# A nanobody against a TusA-related sulfurtransferase

A cysteine sits in a loop at one edge of this site on a bacterial TusA-related sulfurtransferase. Beside it runs a helical surface that mixes nonpolar side chains with lysines and glutamates.

Target: MSNSCDADYFLDITSDVCPITFVKTKLKLEKMQVGETLSVRLKGEEPRRNVPESVQELGHLILKLEPEVIAEGVSVFHLLIQKKG

Starting nanobody: QVQLQESGGGLVQAGGSLRLSCAASGSTEHIVAMGWYRQAPGKLRELVAAIISNGETDYADSVKGRFTISRDNAKNTVYLQMNSLKAEDTAVYYCNADSFYNYRSSDYWGQGTQVTVSS

Computed backbone of the complex, before any changes:
Amino acid sequence: MSNSCDADYFLDITSDVCPITFVKTKLKLEKMQVGETLSVRLKGEEPRRNVPESVQELGHLILKLEPEVIAEGVSVFHLLIQKKG
Amino acid sequence: QVQLQESGGGLVQAGGSLRLSCAASGSTEHIVAMGWYRQAPGKLRELVAAIISNGETDYADSVKGRFTISRDNAKNTVYLQMNSLKAEDTAVYYCNADSFYNYRSSDYWGQGTQVTVSS
Repeated sequence: MSNSCDADYFLDITSDVCPITFVKTKLKLEKMQVGETLSVRLKGEEPRRNVPESVQELGHLILKLEPEVIAEGVSVFHLLIQKKG
Repeated sequence: QVQLQESGGGLVQAGGSLRLSCAASGSTEHIVAMGWYRQAPGKLRELVAAIISNGETDYADSVKGRFTISRDNAKNTVYLQMNSLKAEDTAVYYCNADSFYNYRSSDYWGQGTQVTVSS
């Protein structure tokens, strides 16, 4: 089950590829208030590395990045972001 | 380098309509999203509407149902159709383009066009 219950907003980008993964995340954050949280469900090594890095470059906080299941070969992750000013 | 030119702003009465245009020129091949932000005096700039290279659109809650973003790919131009305008829509509207290349994102901004909604 996703970690969306721990966040104010949820975004699923598992069907997207770079750069759409980043663009959708940025646009979601642009609609949020400072201090609110966003849980992003993402899939694959590229987005797992690059989406958090890009979000940090925008000045937001990465609170968690966790696999959706605790198992070998997991490709789906949940990224928890806190919007900063 | 991307240059953005807005047009279509002006003075309009509440309930009226305006259409903003933003033409992109220069190195446009890596633009992955275009959109509109607005800023009223003393307020933070806020996203109004965006259109992504895959055709998906996104809107601020305050404008849903009243504003429509569209794009003419042949002209690298986006439009914002603003209907049922309210005094709260008064702001400078800025065109924005996101360019993404080699895992680097760049934002480009127009100079802004004033929209004033009078009662």

Every structure and outcome here comes from prediction, and no binding was measured. Residues are numbered sequentially along each chain, without an antibody numbering scheme. Edits are always in the binder, and each design is built from and compared with the reference, the best design so far.

## Across the binding face

Q: What does V32Y + D58Q + N96R + Y103S do to the starting nanobody?

A: It is predicted to be very harmful. In CDR1, Y32 keeps valine's contact with target P19 but loses V23. In CDR2, Q58 gives up the salt bridge to target K31, and in CDR3, S103 loses tyrosine's contacts with target C18, E46 and N50. R96 pairs with target E30 but brings positive charge near K26. No single edit can be blamed.

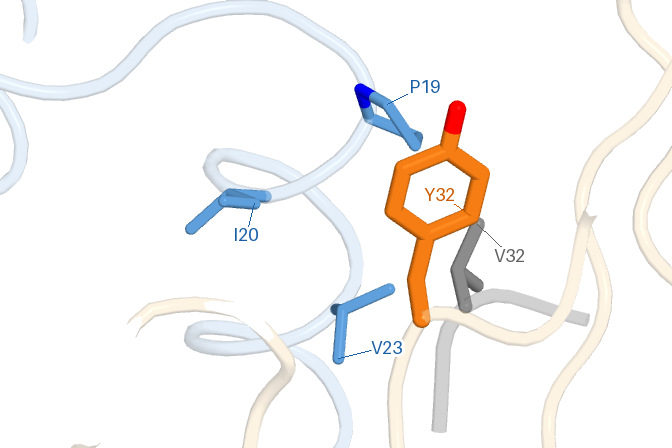
V32Y beside target P19, I20 and V23, with the old side chain gray, the new one orange and target residues blue. In every panel, a dashed line is a polar contact in that particular model; the text goes by what most predictions agree on, which may be fewer bonds.

Q: How does S53R + E56S + Y59K + F100W fare?

A: The set is predicted to be harmful. W100 in CDR3 touches target C18, P19 and F22 just as phenylalanine did, and R53 only grazes the target. The clearest loss is the salt bridge from CDR2's E56 to target K24. Adding positive charge near a lysine-rich helix may also cost something.

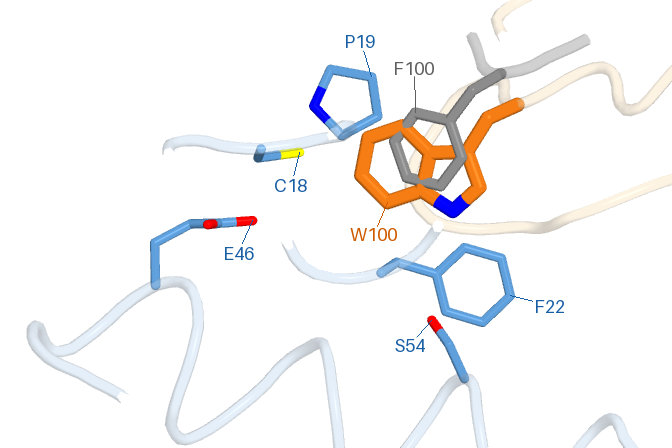
F100W with target C18, P19, F22, E46 and S54.

## CDR2 and its neighbours

Q: What happens with Y59N alone?

A: This edit is predicted to be harmless, with no real gain. Position 59 hydrogen-bonds to target K31 through its backbone, which asparagine supplies as well as tyrosine. The reference stays.

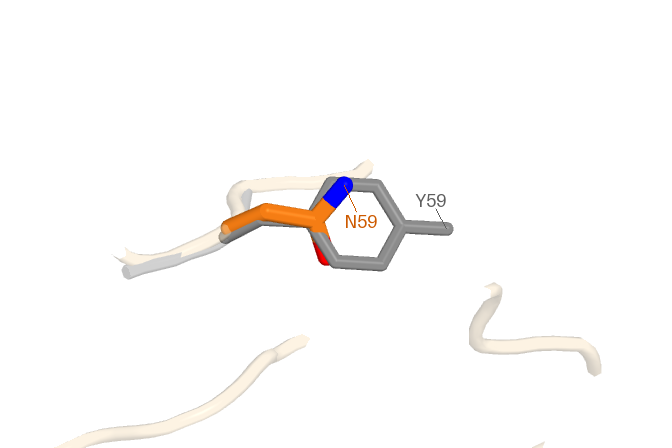
Y59N, with no target residue near enough to draw.

Q: What about V32M + A50K + D98W + D107F?

A: The prediction is very harmful, and the binder can no longer be placed reliably. In the reference, CDR3's D98 and D107 both form salt bridges with target K26, while A50 rests against target L27. Removing both acids and putting a charge beside that leucine are plausible causes, though there are no trustworthy new contacts to check.

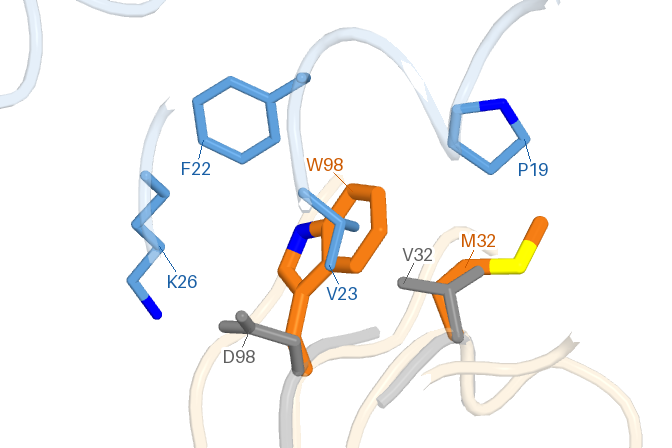
D98W and V32M, laid onto the reference pose, with target P19, F22, V23 and K26.

Q: What is the effect of A50W?

A: On its own it is predicted to be harmful. Tryptophan still touches target L27, but the binder's framework Y37 loses contact with target E30. The large ring probably holds this part of the interface apart.

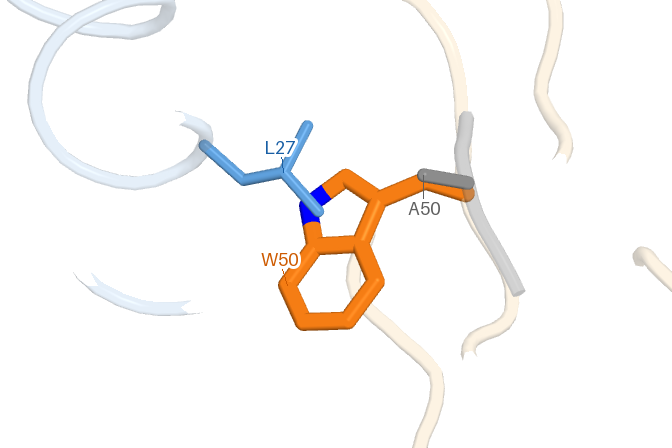
A50W next to target L27.

Q: How does A33K + D58F + N96R + D98S compare?

A: It is predicted to be very harmful, leaving the binding geometry uncertain. The edits remove the acid facing target K31 and one of those facing K26, while adding positive side chains, including one near target V23. Charge mismatch is a reasonable guess.

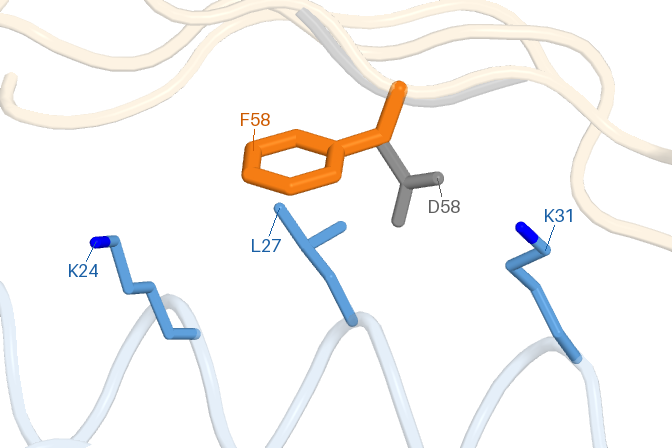
D58F, laid onto the reference pose, with target K24, L27 and K31.

Q: What follows from D58E + N96Y?

A: The pair is predicted to be harmless, and the reference is unchanged. Glutamate preserves the salt bridge to target K31, and Y96, like the asparagine it replaces, makes no lasting contact. Binder Y103 slips away from target E46 at little apparent cost.

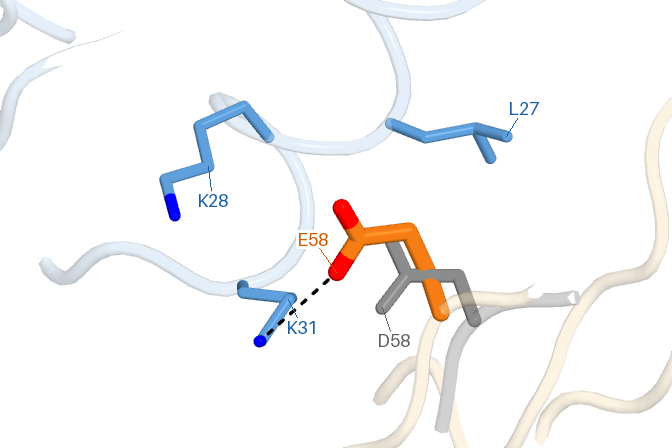
D58E with target L27, K28 and K31.

Q: And E56Y + Y59R?

A: Together they are predicted to be harmful. Y56 lies against target K24 but cannot replace the salt bridge, while R59 keeps the backbone bond to target K31. E56 seems useful despite sitting near the target's acidic D16. However, both designs that remove it also put a positive residue at 59, so the effects are entangled.

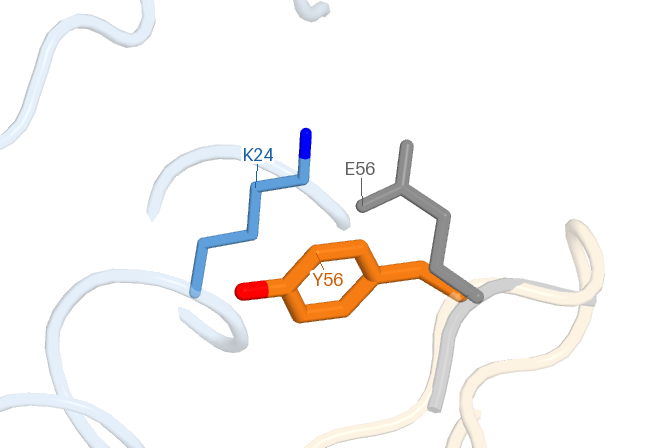
E56Y beside target K24.

Q: Where does I52M + N54E + Y59K + Y103I lead?

A: This combination is predicted to be harmful. M52 trades target L27 for K24, and E54 settles against target I20, but I103 loses tyrosine's contacts. Binder V32 also leaves target V23, and binder F100 and S105 leave F22. The thinner coverage of this nonpolar patch may explain the result.

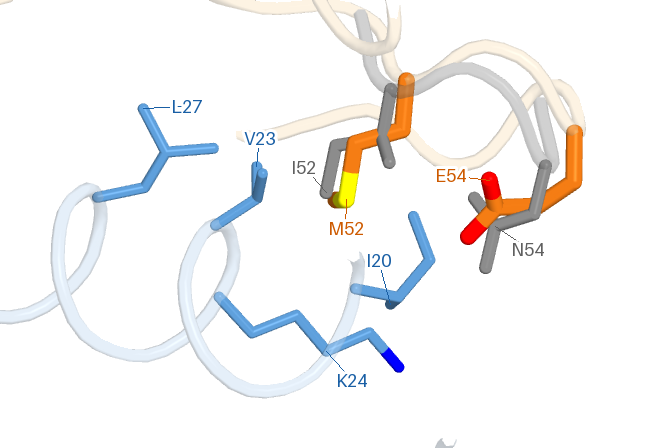
I52M and N54E with target I20, V23, K24 and L27.

Q: What does D58H do by itself?

A: It is predicted to be harmful. Histidine touches target L27 but loses the salt bridge to K31. Since glutamate is tolerated here, negative charge appears to matter more than exact length.

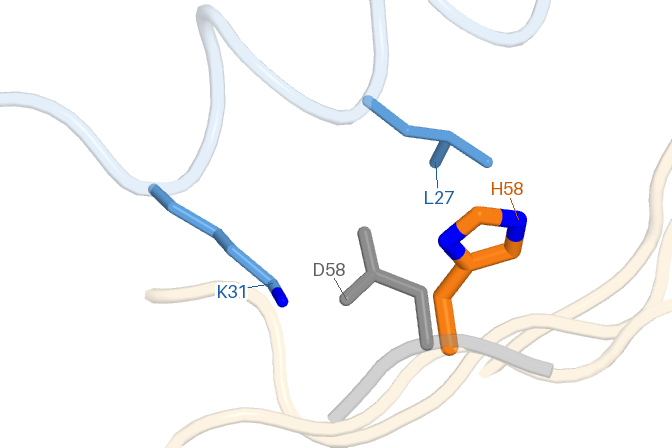
D58H with target L27 and K31.

## CDR3 and the nonpolar patch

Q: How does D98E + F100L + Y103W + D107E fare?

A: Harmful is the prediction. Both glutamates keep their salt bridges to target K26, and W103 keeps tyrosine's partners. L100 no longer reaches target C18, and binder D58 fits less closely against target K31. These modest changes do not clearly explain the outcome.

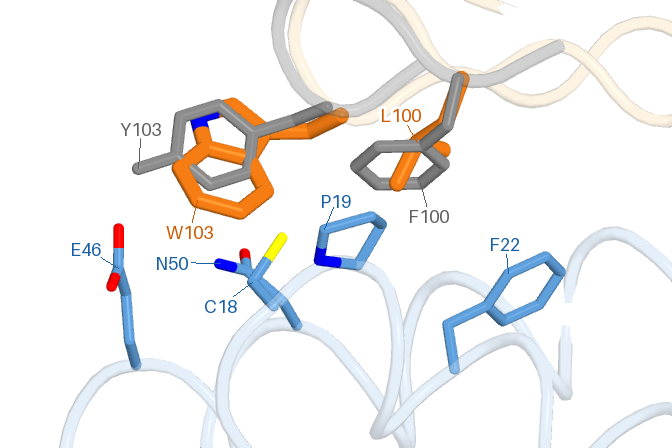
Y103W and F100L with target C18, P19, F22, E46 and N50.

Q: What is the effect of S105L?

A: This edit is predicted to be helpful, and the design becomes the reference. Serine touched only target F22, whereas leucine also reaches V23 and K26. Binder Y103 gains F22 as well. A larger nonpolar side chain probably covers this greasy patch more fully.

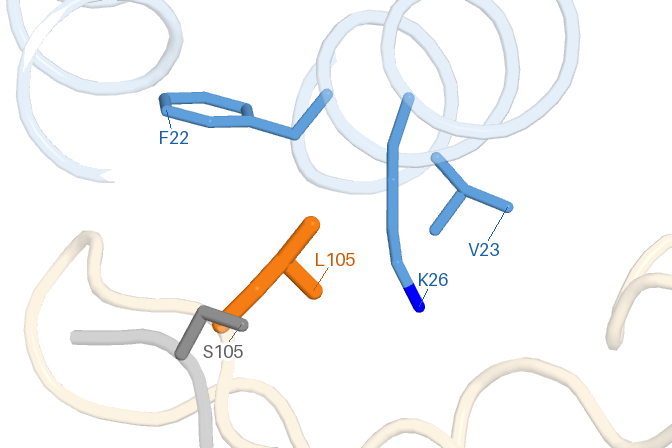
S105L with target F22, V23 and K26.

Q: What happens with D98L + Y103L?

A: The pair is predicted to be helpful and is carried forward. L98 gives up its salt bridge but stays against target K26, whose long carbon stem can suit leucine, and binder D107 still supplies the opposite charge. L103 only brushes target C18, F22, E46 and N50, where tyrosine sat closely. The contacts do not explain the gain, and neither edit is tested alone.

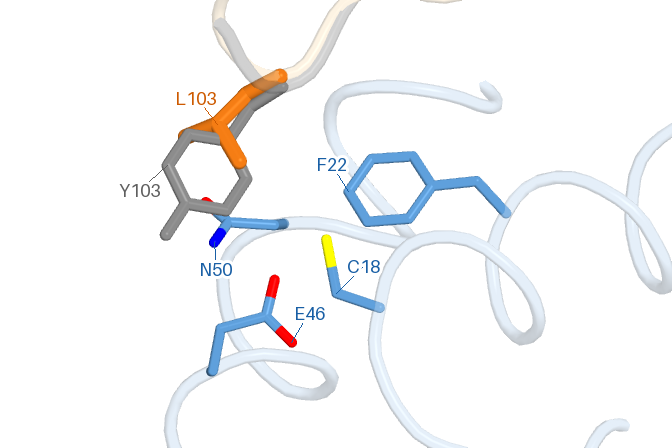
Y103L with target C18, F22, E46 and N50.

Q: How does I52L + F100Y compare?

A: It is predicted to be harmful, so the reference stays. L52 keeps target V23 and exchanges L27 for I20 and K24. Y100 keeps target C18 and P19 but loses F22, and binder D58 sits less snugly against target K31. Losing the contact between aromatic rings may contribute.

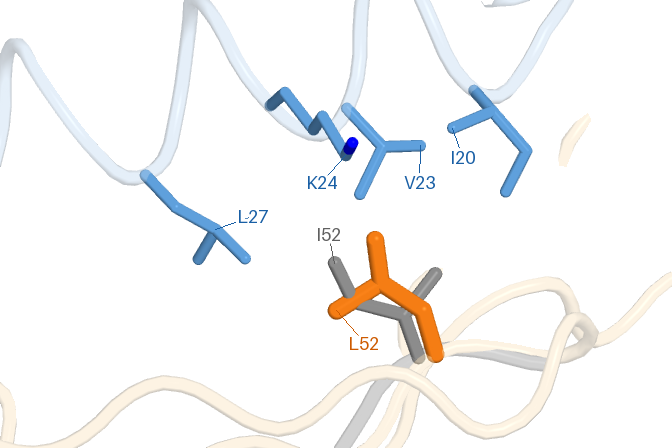
I52L with target I20, V23, K24 and L27.

Q: What about I52L + F100Y + L105G + S106T?

A: This set is predicted to be helpful, and all four edits enter the reference. L52 again meets target I20, V23 and K24. Y100 now leaves target C18, keeps P19 and F22, and hydrogen-bonds to target S54. G105 gives up leucine's close contacts, and T106 makes no persistent ones. Binder L98 gains target V23 and binder L103 gains N50 and E53, while some contact with target L27 and K31 is lost.

Only L105G + S106T separates this design from the previous one, so that pair changes the outcome in this background. Glycine may give CDR3 the room or flexibility to settle differently, although threonine's part is unresolved.

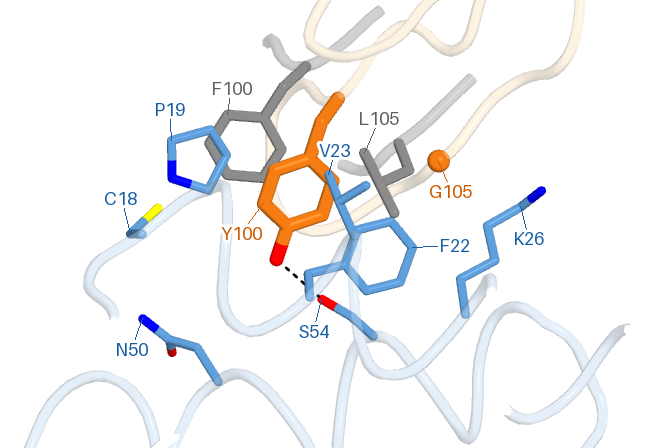
F100Y and L105G with target C18, P19, F22, V23, K26, N50 and S54.

## The acids facing K26 and K31

Q: What does D58G + D107H do?

A: It is predicted to be very harmful, with no dependable placement of the binder. In the reference, D58 pairs with target K31, and D107 pairs with K26 despite lying near the acidic E30. With leucine at 98, these edits probably leave both lysines without a charged partner.

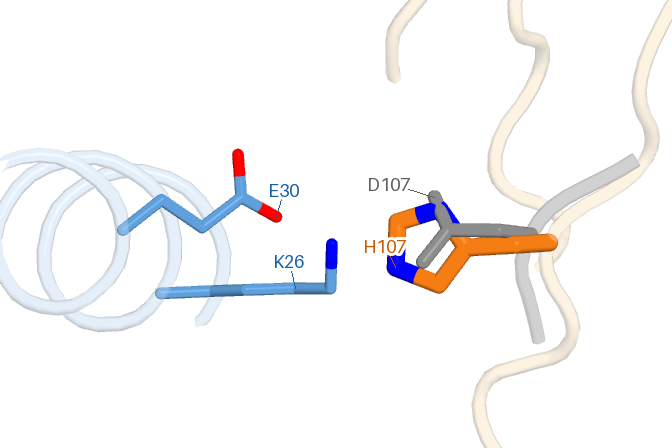
D107H, laid onto the reference pose, with target K26 and E30.

## The resulting interface

The best design carries I52L + D98L + F100Y + Y103L + L105G + S106T. It is predicted to be far better than the start, and its interface is modelled with confidence.

Final nanobody: QVQLQESGGGLVQAGGSLRLSCAASGSTEHIVAMGWYRQAPGKLRELVAAILSNGETDYADSVKGRFTISRDNAKNTVYLQMNSLKAEDTAVYYCNALSYYNLRGTDYWGQGTQVTVSS

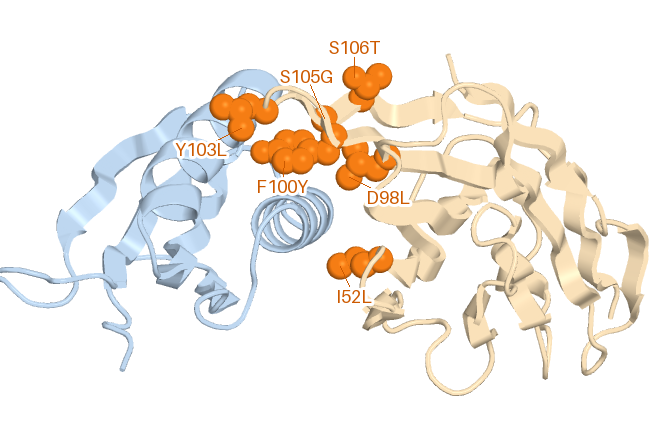
The final complex, with the target pale blue, the binder pale orange and side chains that differ from the start as orange spheres.

## What this target wants

The predictions favor nonpolar cover over target P19, I20, F22 and V23, supplied by binder V32, L52, L98 and an aromatic residue at 100. CDR3 works as a unit. Leucine at 105 helps with F100, while Y100, with its hydrogen bond to target S54, is favored alongside G105 and T106.

They also favor acids facing the target's lysines: binder E56 for K24, aspartate or glutamate at 58 for K31, and D107 for K26. The evidence is most direct at 58, and the second acid facing K26, at 98, appears dispensable. In the final model, binder Y37 hydrogen-bonds to target E30, L103 rests on N50 and E53, and R104 pairs with E57, though Y37 and R104 are never varied.

The predictions argue against tryptophan at 50 and against removing the acid at 58. Less certainly, they argue against stripping both acids from target K26 or adding positive charge near the lysine-rich helix.